A nanobody against the loops of a carrier domain

A lone arginine supplied the only positive charge in the site we will look at, a patch of loops and a short stretch of helix on a carrier domain-containing protein. Its neighbours were mostly small, nonpolar or acidic.

The target sequence was: MAELTIQDLIDIFNRSNGDQDPVEPTGDPSDVTFAALGFDSLTTLNAVRRIERKHGVELGENVISEARTPRQLLDRVNAALAAA

The starting nanobody was: EVQLVESGGGLVQPGGSLRLSCAASGFTVSTYMGAWFRQAPGKEREGVSGIVLSADYMYYADSVKGRFTISSDNAKNTVYLQMNSLRPEDTAVYYCARSVSEDANIRRPEHYDYWGKGTLVTVSS

Structure prediction before any mutation:
């Protein structure tokens, strides 16, 4: 199973962003908060739930408060995939 | 006292270029983001571009992508907007803004803590 990448997460968030314009990073977004990138908390929650559903993993109830950047979320997602 | 002062506005022909500067003073802590907003007469203020000052990450509105470039000089505490290939619809008062919060949305004006007074850009024949 291929590991998820930062770009994979951005793609998932953009698919969860409703009708808003997609975020197209012009630099490395890995350590920029999702809020600063332009994703609100509803989008973040929807993206997290989409990841959990697709991959059959649980990211924890505190994932949104503890994984505030793409790197932080990716690390948590890939750790969950490895433990599955 | 925190102040943001825009400069570089003026009258320019379509296809021309301008460089806006936003000099910041009076800050005792680093700000997280800088941005440019604009407001044309009779319209709502809209986001133009933003930058996360500690990272190599920028945001551009679709209407300005490929024509405008945001940048910063942290030693001078200044954020710039290079505007190329200007069009009449770019005519507006341009405002710079800064946010101290990492929880702020780069695109939302109500999430910015400090604002300049604005500089007028007119693009006309």
């Amino acid at each position: 199973m291929a590991e998820l990448t930062i770009q994979d997460l951005i793609d998932i968030f953009n698919r969860s962003n409703g009708d808003q314009d997609p975020v197209e990073p012009t630099g490395d977004p890995s350590d920029v908060t999702f809020a600063a990138l332009g994703f609100d908390s509803l989008t973040t929650l929807n993206a997290v739930r989409r990841i959990e559903r697709k991959h059959g993993v649980e990211l924890g109830e505190n994932v949104i408060s503890e994984a505030r950047t793409p790197r932080q979320l990716l690390d948590r997602v890939n750790a969950a995939l490895a433990a599955a | 006292e925190v102040q943001l002062v825009e400069s570089g506005g003026g009258l320019v022909q379509p296809g021309g270029s301008l460089r806006l500067s936003c000099a910041a003073s009076g800050f005792t802590v680093s700000t997280y983001m800088g941005a440019w907003f604009r407001q044309a007469p009779g319209k709502e203020r809209e986001g133009v571009s933003g930058i996360v000052l500690s990272a190599d990450y920028m945001y551009y509105a679709d209407s300005v992508k490929g024509r405008f470039t945001i940048s910063s000089d942290n030693a001078k505490n200044t954020v710039y907007l290079q505007m190329n290939s200007l069009r009449p619809e770019d005519t507006a008062v341009y405002y710079c803004a800064r946010s101290v919060s990492e929880d702020a949305n780069i695109r939302r004006p109500e999430h910015y803590d400090y604002w300049g007074k604005g500089t007028l850009v007119t693009v006309s024949s």

Residues are numbered sequentially along each chain, not by an antibody scheme. Nothing here was measured: the structures were predicted, and each effect came from comparing computed interfaces.

At the start, the binder's CDR2 lay along the target's loop from P25 to V32. Its CDR3 met the target's T33, A36 and G38, and binder D103 formed a salt bridge with that arginine, R68. Each mutant was compared with the best design up to that point, which we will call the reference. Changes always refer to the binder.

We began with V52→I in CDR2 and N105→S in CDR3. The valine had grazed target V32, and the asparagine had rested against target G38. The calculation disfavored this mutant. It gave no reliable binding arrangement, so we could not tell whether the added bulk or the shortened side chain was responsible.

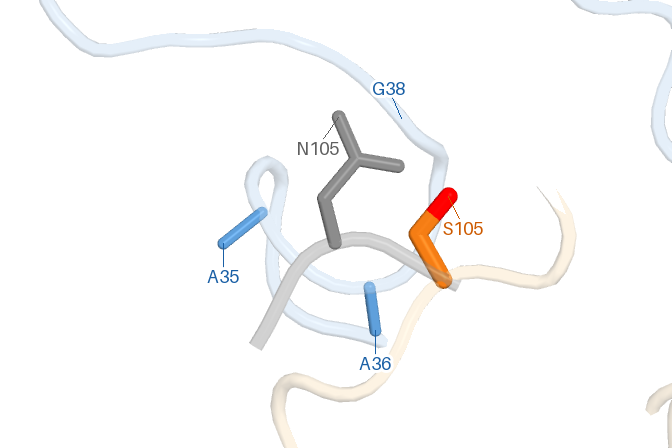
N105→S is shown near target A35, A36 and G38, with the old side chain gray, the new one orange and target residues blue, as in all the close-ups. Throughout, dashed lines are the polar contacts of just the one model drawn; a bond that most other predictions lack is treated as absent in the text.

Next came Y32→D in CDR1, with N105→K and I106→R. Y32 had brushed target V32, T33 and A36, N105 lay against G38, and I106 met A36 through both packing and a backbone hydrogen bond. The mutant scored below the reference and could not be placed with confidence. Three new charges may have been a poor match for this largely uncharged surface.

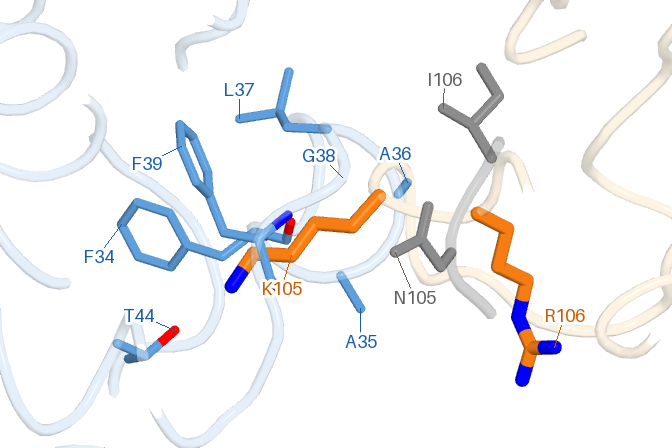
I106→R and N105→K are overlaid on the earlier pose, near target F34 to F39 and T44.

E102→L changed a CDR3 residue whose backbone hydrogen-bonded to target T33. This was a better predicted binder, and it became the reference. Leucine kept the bond and added packing against T33. A nonpolar side chain probably covered the threonine's methyl group more comfortably than a carboxylate, which prefers to stay in water.

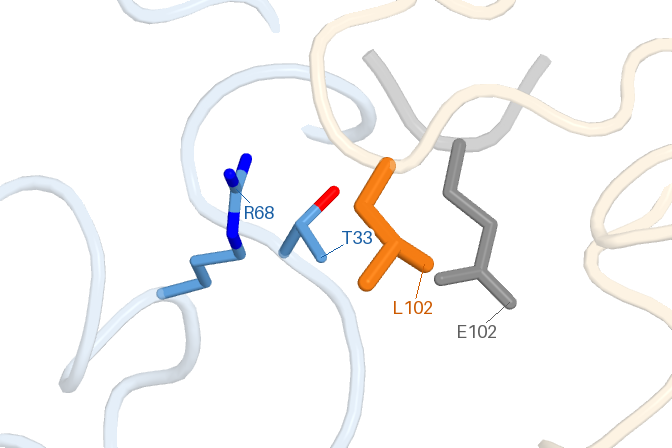
E102→L is shown with target T33 and R68.

We then had Y32→N, Y57→N and I106→V. By now Y32 hydrogen-bonded to target T33 and leaned on T33 and A36. Y57, in CDR2, covered target P25, V32 and L37, while I106 sat against A36. The calculation strongly disfavored the combination and found no dependable pose. All three side chains had shrunk, so lost packing was a plausible cause.

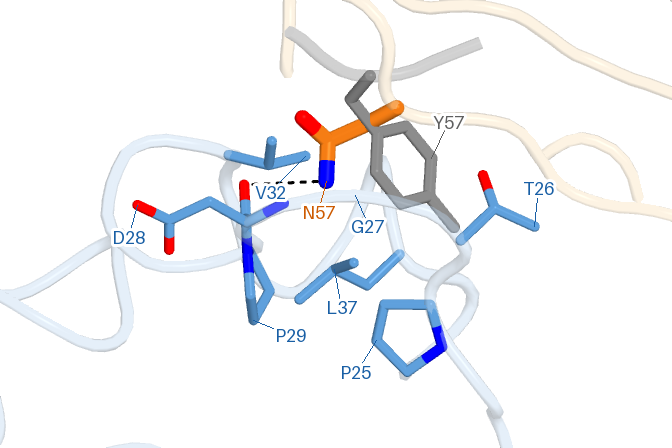
Y57→N is shown with target P25 to P29, V32 and L37.

Another mutant combined Y32→I, A55→I and D56→L. Besides the tyrosine's hold on T33 and A36, this involved slight CDR2 contacts, from A55 to target V32 and from D56 to G27 and D28. It scored far below the reference, with no trustworthy placement. Isoleucine could not supply the tyrosine's side-chain hydrogen bonding, though the other changes may also have mattered.

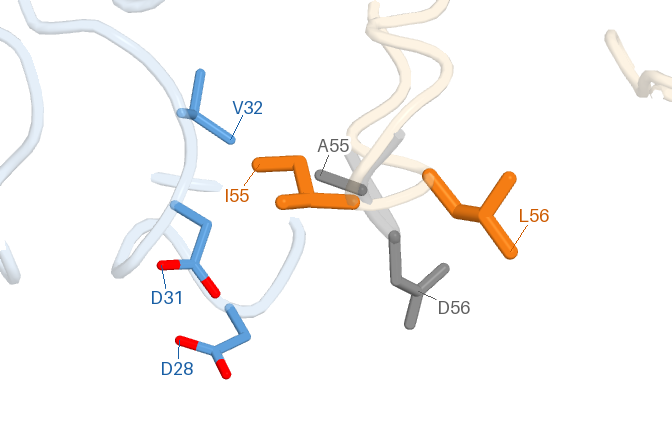
A55→I and D56→L are overlaid on the earlier pose beside target D28, D31 and V32.

S54→T came paired with I106→L. The serine, in CDR2, had no lasting target contact, and the isoleucine lay against A36. The calculation favored the pair, and both were carried forward. T54 stayed off the target, while L106 kept the packing and regained the backbone hydrogen bond to A36. Elsewhere, Y57 gained a bond to target T26's backbone and contact with D28, and Y32 lost its packing against A36. The binder seemed to have settled slightly differently, though neither change could take the credit alone.

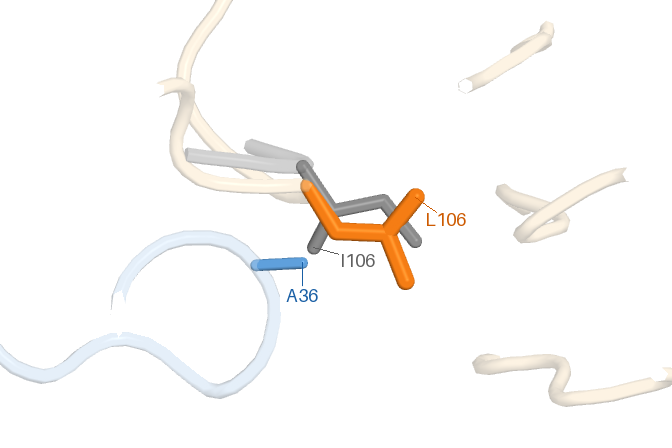
I106→L is shown with target A36.

S30→P altered a CDR1 residue that made no persistent contact. The mutant scored about level with the reference and was not kept. Proline stayed clear of the target too, suggesting that this position had little influence on the interface.

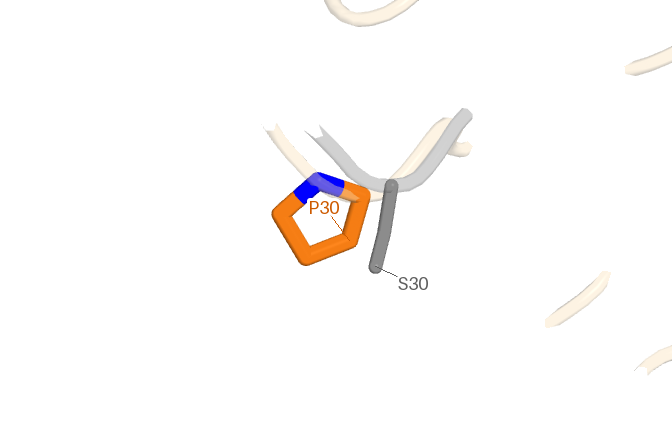
S30→P is shown with no target residue close enough to draw.

Then came Y32→P and A104→S. The tyrosine had lain against target T33 and bonded to its backbone, and A104, in CDR3, had shared a backbone hydrogen bond with A36. This was a much poorer predicted binder, and its pose was uncertain. Losing the aromatic ring, restricting CDR1 or adding a hydroxyl beside the backbone pairing could each have contributed.

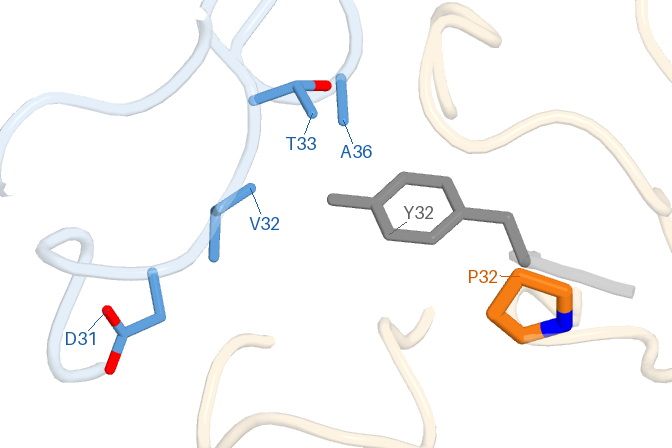
Y32→P is shown with target D31, V32, T33 and A36.

T31→P, A55→N and P109→A spanned all three CDRs. Only A55 had reached the target, skimming D31 and V32. The mutant scored above the reference and replaced it. N55 now hydrogen-bonded to target D31's backbone, while P31 and A109 made no regular contact. An amide suits an exposed backbone, so that bond was the visible explanation, but the proline changes might also have shaped the loops.

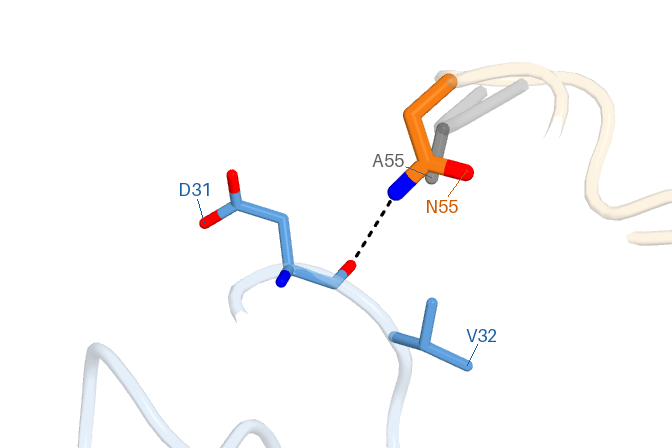
A55→N is shown with target D31 and V32.

In M33→L, M58→N and V100→L, the only existing contact was a hydrogen bond from the backbone of M58, in CDR2, to target T26. The calculation favored this set, which became the reference. N58 preserved the bond, L33 in CDR1 just reached target A36, and L100 in CDR3 stayed off the target. These contacts did little to explain the gain.

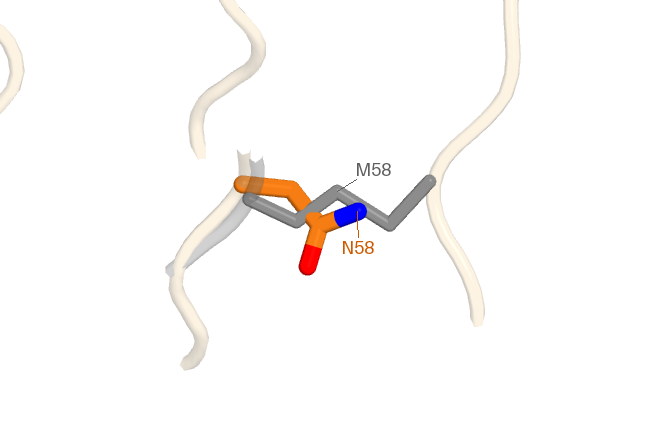
M58→N is shown with no target residue near enough to draw.

L33→G, N55→A and L106→I followed. L33 had grazed A36, N55 had bonded to D31's backbone, and L106 had packed and hydrogen-bonded with A36. The result fell far below the reference, without a credible pose. Alanine could not make the amide's bond, and glycine may have loosened CDR1, but their effects could not be separated from that of I106.

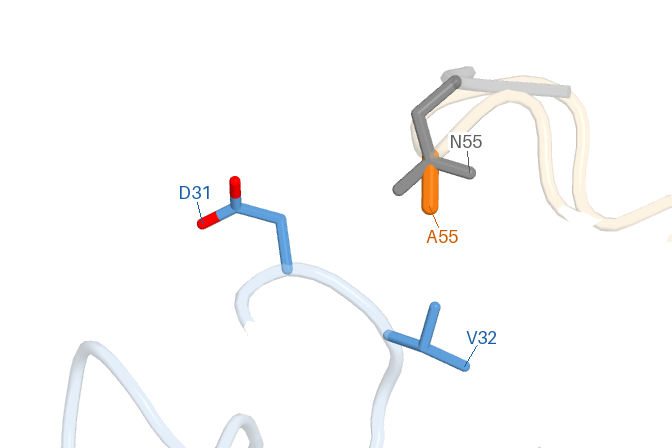
N55→A is overlaid on the earlier pose beside target D31 and V32.

A104→P changed only the alanine whose backbone paired with target A36. It was strongly disfavored by the calculation, which could no longer place the binder reliably. Proline lacks a backbone NH and restricts the chain's angles, so it may have been unable to fit this close pairing.

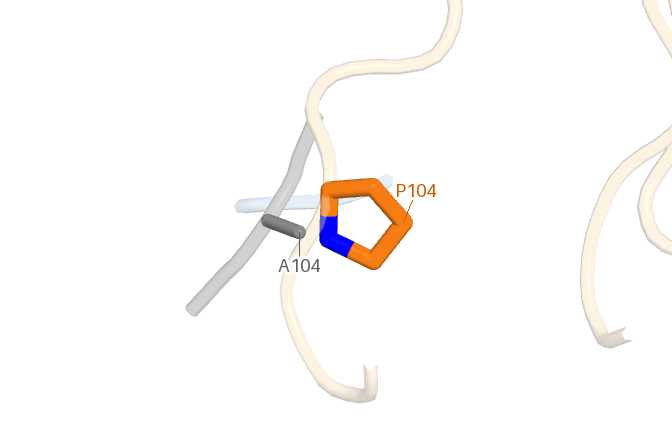
A104→P is shown without target residues, none being close enough to draw.

Y32→L was another single change, at the tyrosine that rested on target T33 and bonded to its backbone. It made a far poorer predicted binder, with no convincing pose. Leucine is nonpolar but has neither a flat ring nor a hydroxyl. Together with the earlier mutants at this position, that suggested a need for tyrosine's particular reach and hydrogen bonding.

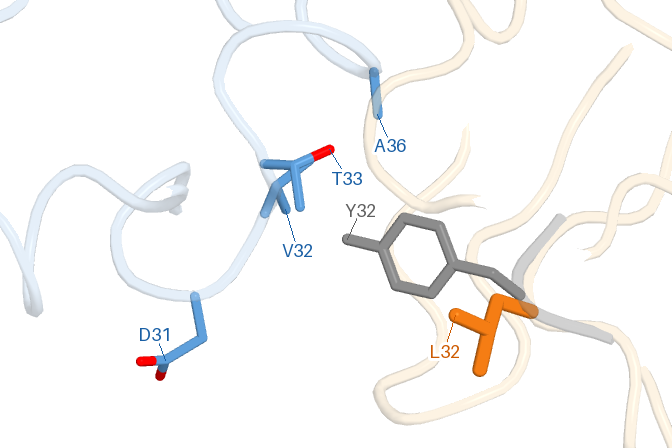
Y32→L is overlaid on the earlier pose near target D31, V32, T33 and A36.

N55→S, N58→T and L106→I changed residues that hydrogen-bonded to target D31, T26 and A36, respectively. The mutant scored well below the reference. T58 and I106 retained their predecessors' contacts, but S55 merely brushed V32. Binder V52 gained packing against V32, while Y57 lost its bond to T26's side chain and its contact with D28. Serine was perhaps too short to reach D31, and CDR2 may have shifted.

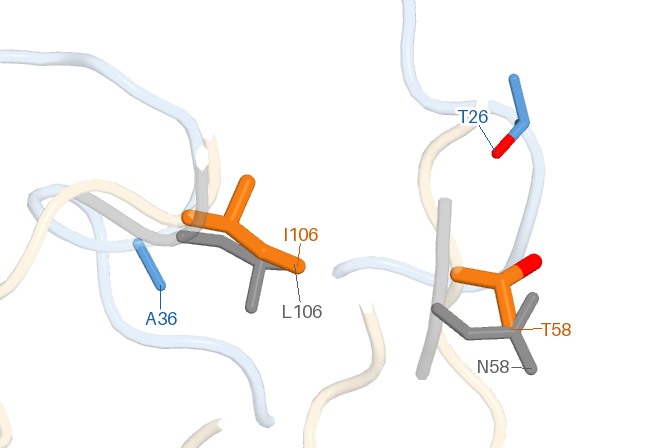
L106→I and N58→T are shown with target T26 and A36.

Y57→I and Y59→F both lay in CDR2. Y57 had hydrogen-bonded to target T26's backbone and side chain and covered G27, D28, V32 and L37, whereas Y59 only grazed T26. The calculation disfavored them by a wide margin. I57 touched P25, G27 and V32 without hydrogen bonding, and F59 lost contact. Binder Y32 and V52 gained packing, but the bonds from N55 to D31 and L106 to A36 disappeared. Y57 had probably helped to position the whole interface.

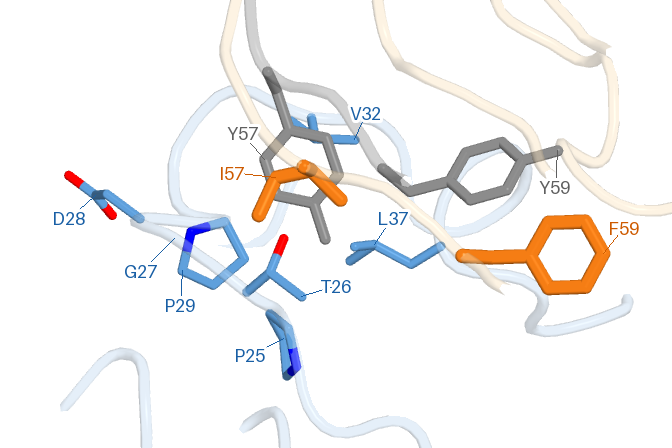
Y57→I and Y59→F are shown with target P25 to P29, V32 and L37.

A104→I returned us to the alanine paired with target A36. This mutant ranked far beneath the reference and had no reliable pose. Isoleucine retains a backbone NH, so a missing donor could not explain every result here. More likely, the close approach to the target's helix left little room beyond a methyl group.

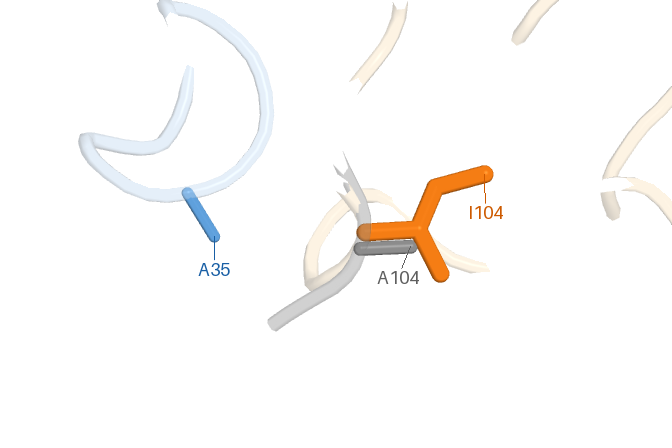
A104→I is shown with target A35.

Y57→F, L102→I and A104→T involved Y57's bonds and packing along the target loop, L102's backbone bond to T33 and packing against T33 and now R68, and A104's pairing with A36. The predicted binding was much poorer, and the placement was doubtful. Phenylalanine lacked the hydroxyl, and both CDR3 changes put branching next to the backbone. Any of these might have disturbed the fit.

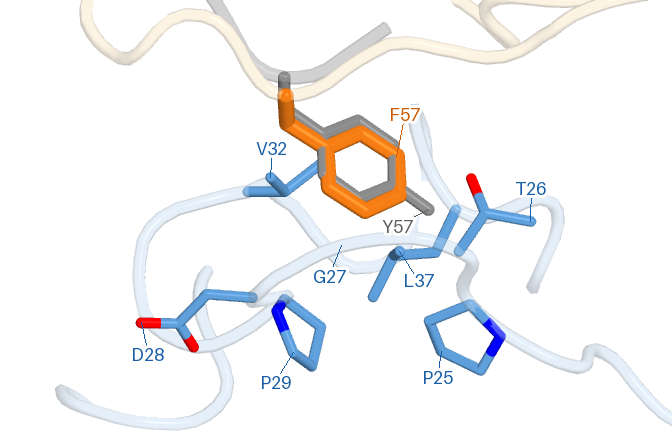
Y57→F is shown with target P25 to P29, V32 and L37.

P31→T, L102→P and L106→I changed a residue clear of the target, the leucine against T33 and R68, and the leucine against A36. The calculation strongly disfavored this mutant and settled on no dependable arrangement. T31 and I106 had both appeared in earlier references, which cast suspicion on P102. It could have disrupted the backbone bond to T33, although it was not tested alone.

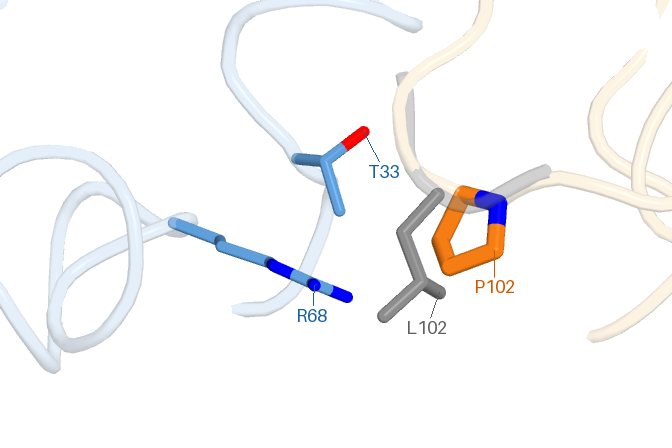
L102→P is shown with target T33 and R68.

The best design overall therefore carried T31→P, M33→L, S54→T, A55→N, M58→N, V100→L, E102→L, I106→L and P109→A. It scored far above the start, with a confidently predicted interface.

Its sequence was: EVQLVESGGGLVQPGGSLRLSCAASGFTVSPYLGAWFRQAPGKEREGVSGIVLTNDYNYYADSVKGRFTISSDNAKNTVYLQMNSLRPEDTAVYYCARSLSLDANLRRAEHYDYWGKGTLVTVSS

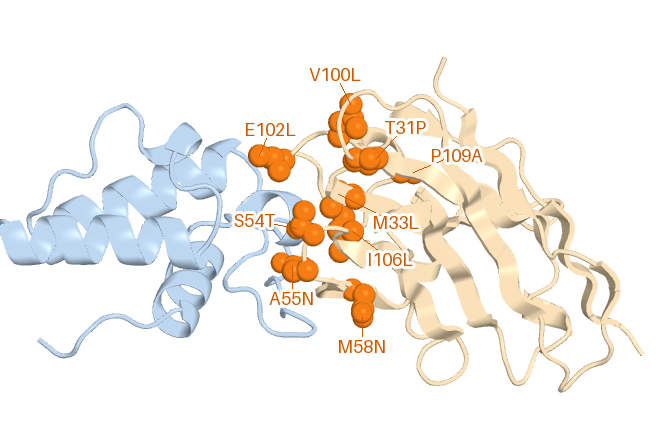
The whole final complex is shown with the target pale blue, the binder pale orange and the side chains that differ from the start as orange spheres.

So what did this target want? The predictions favored a binder that hydrogen-bonded to its exposed backbone and packed closely around those bonds. Tyrosine was preferred at binder position 32, against target T33, and at 57, across the loop from T26 to V32. Asparagine at 55 reached target D31, while position 58 held T26 through its backbone. In CDR3, the predictions favored leucine at 102 against target T33 and R68, beside D103, whose salt bridge was retained but never tested. A small alanine at 104 and leucine at 106 paired with target A36, though the preference for that leucine was never isolated.

The clearest things to avoid, by these calculations, were replacing Y32 and putting proline or bulk at 104. Mutants that replaced Y57, shortened N55, put proline at 102 or brought positive charges to 105 and 106 were also disfavored, but always with other changes alongside.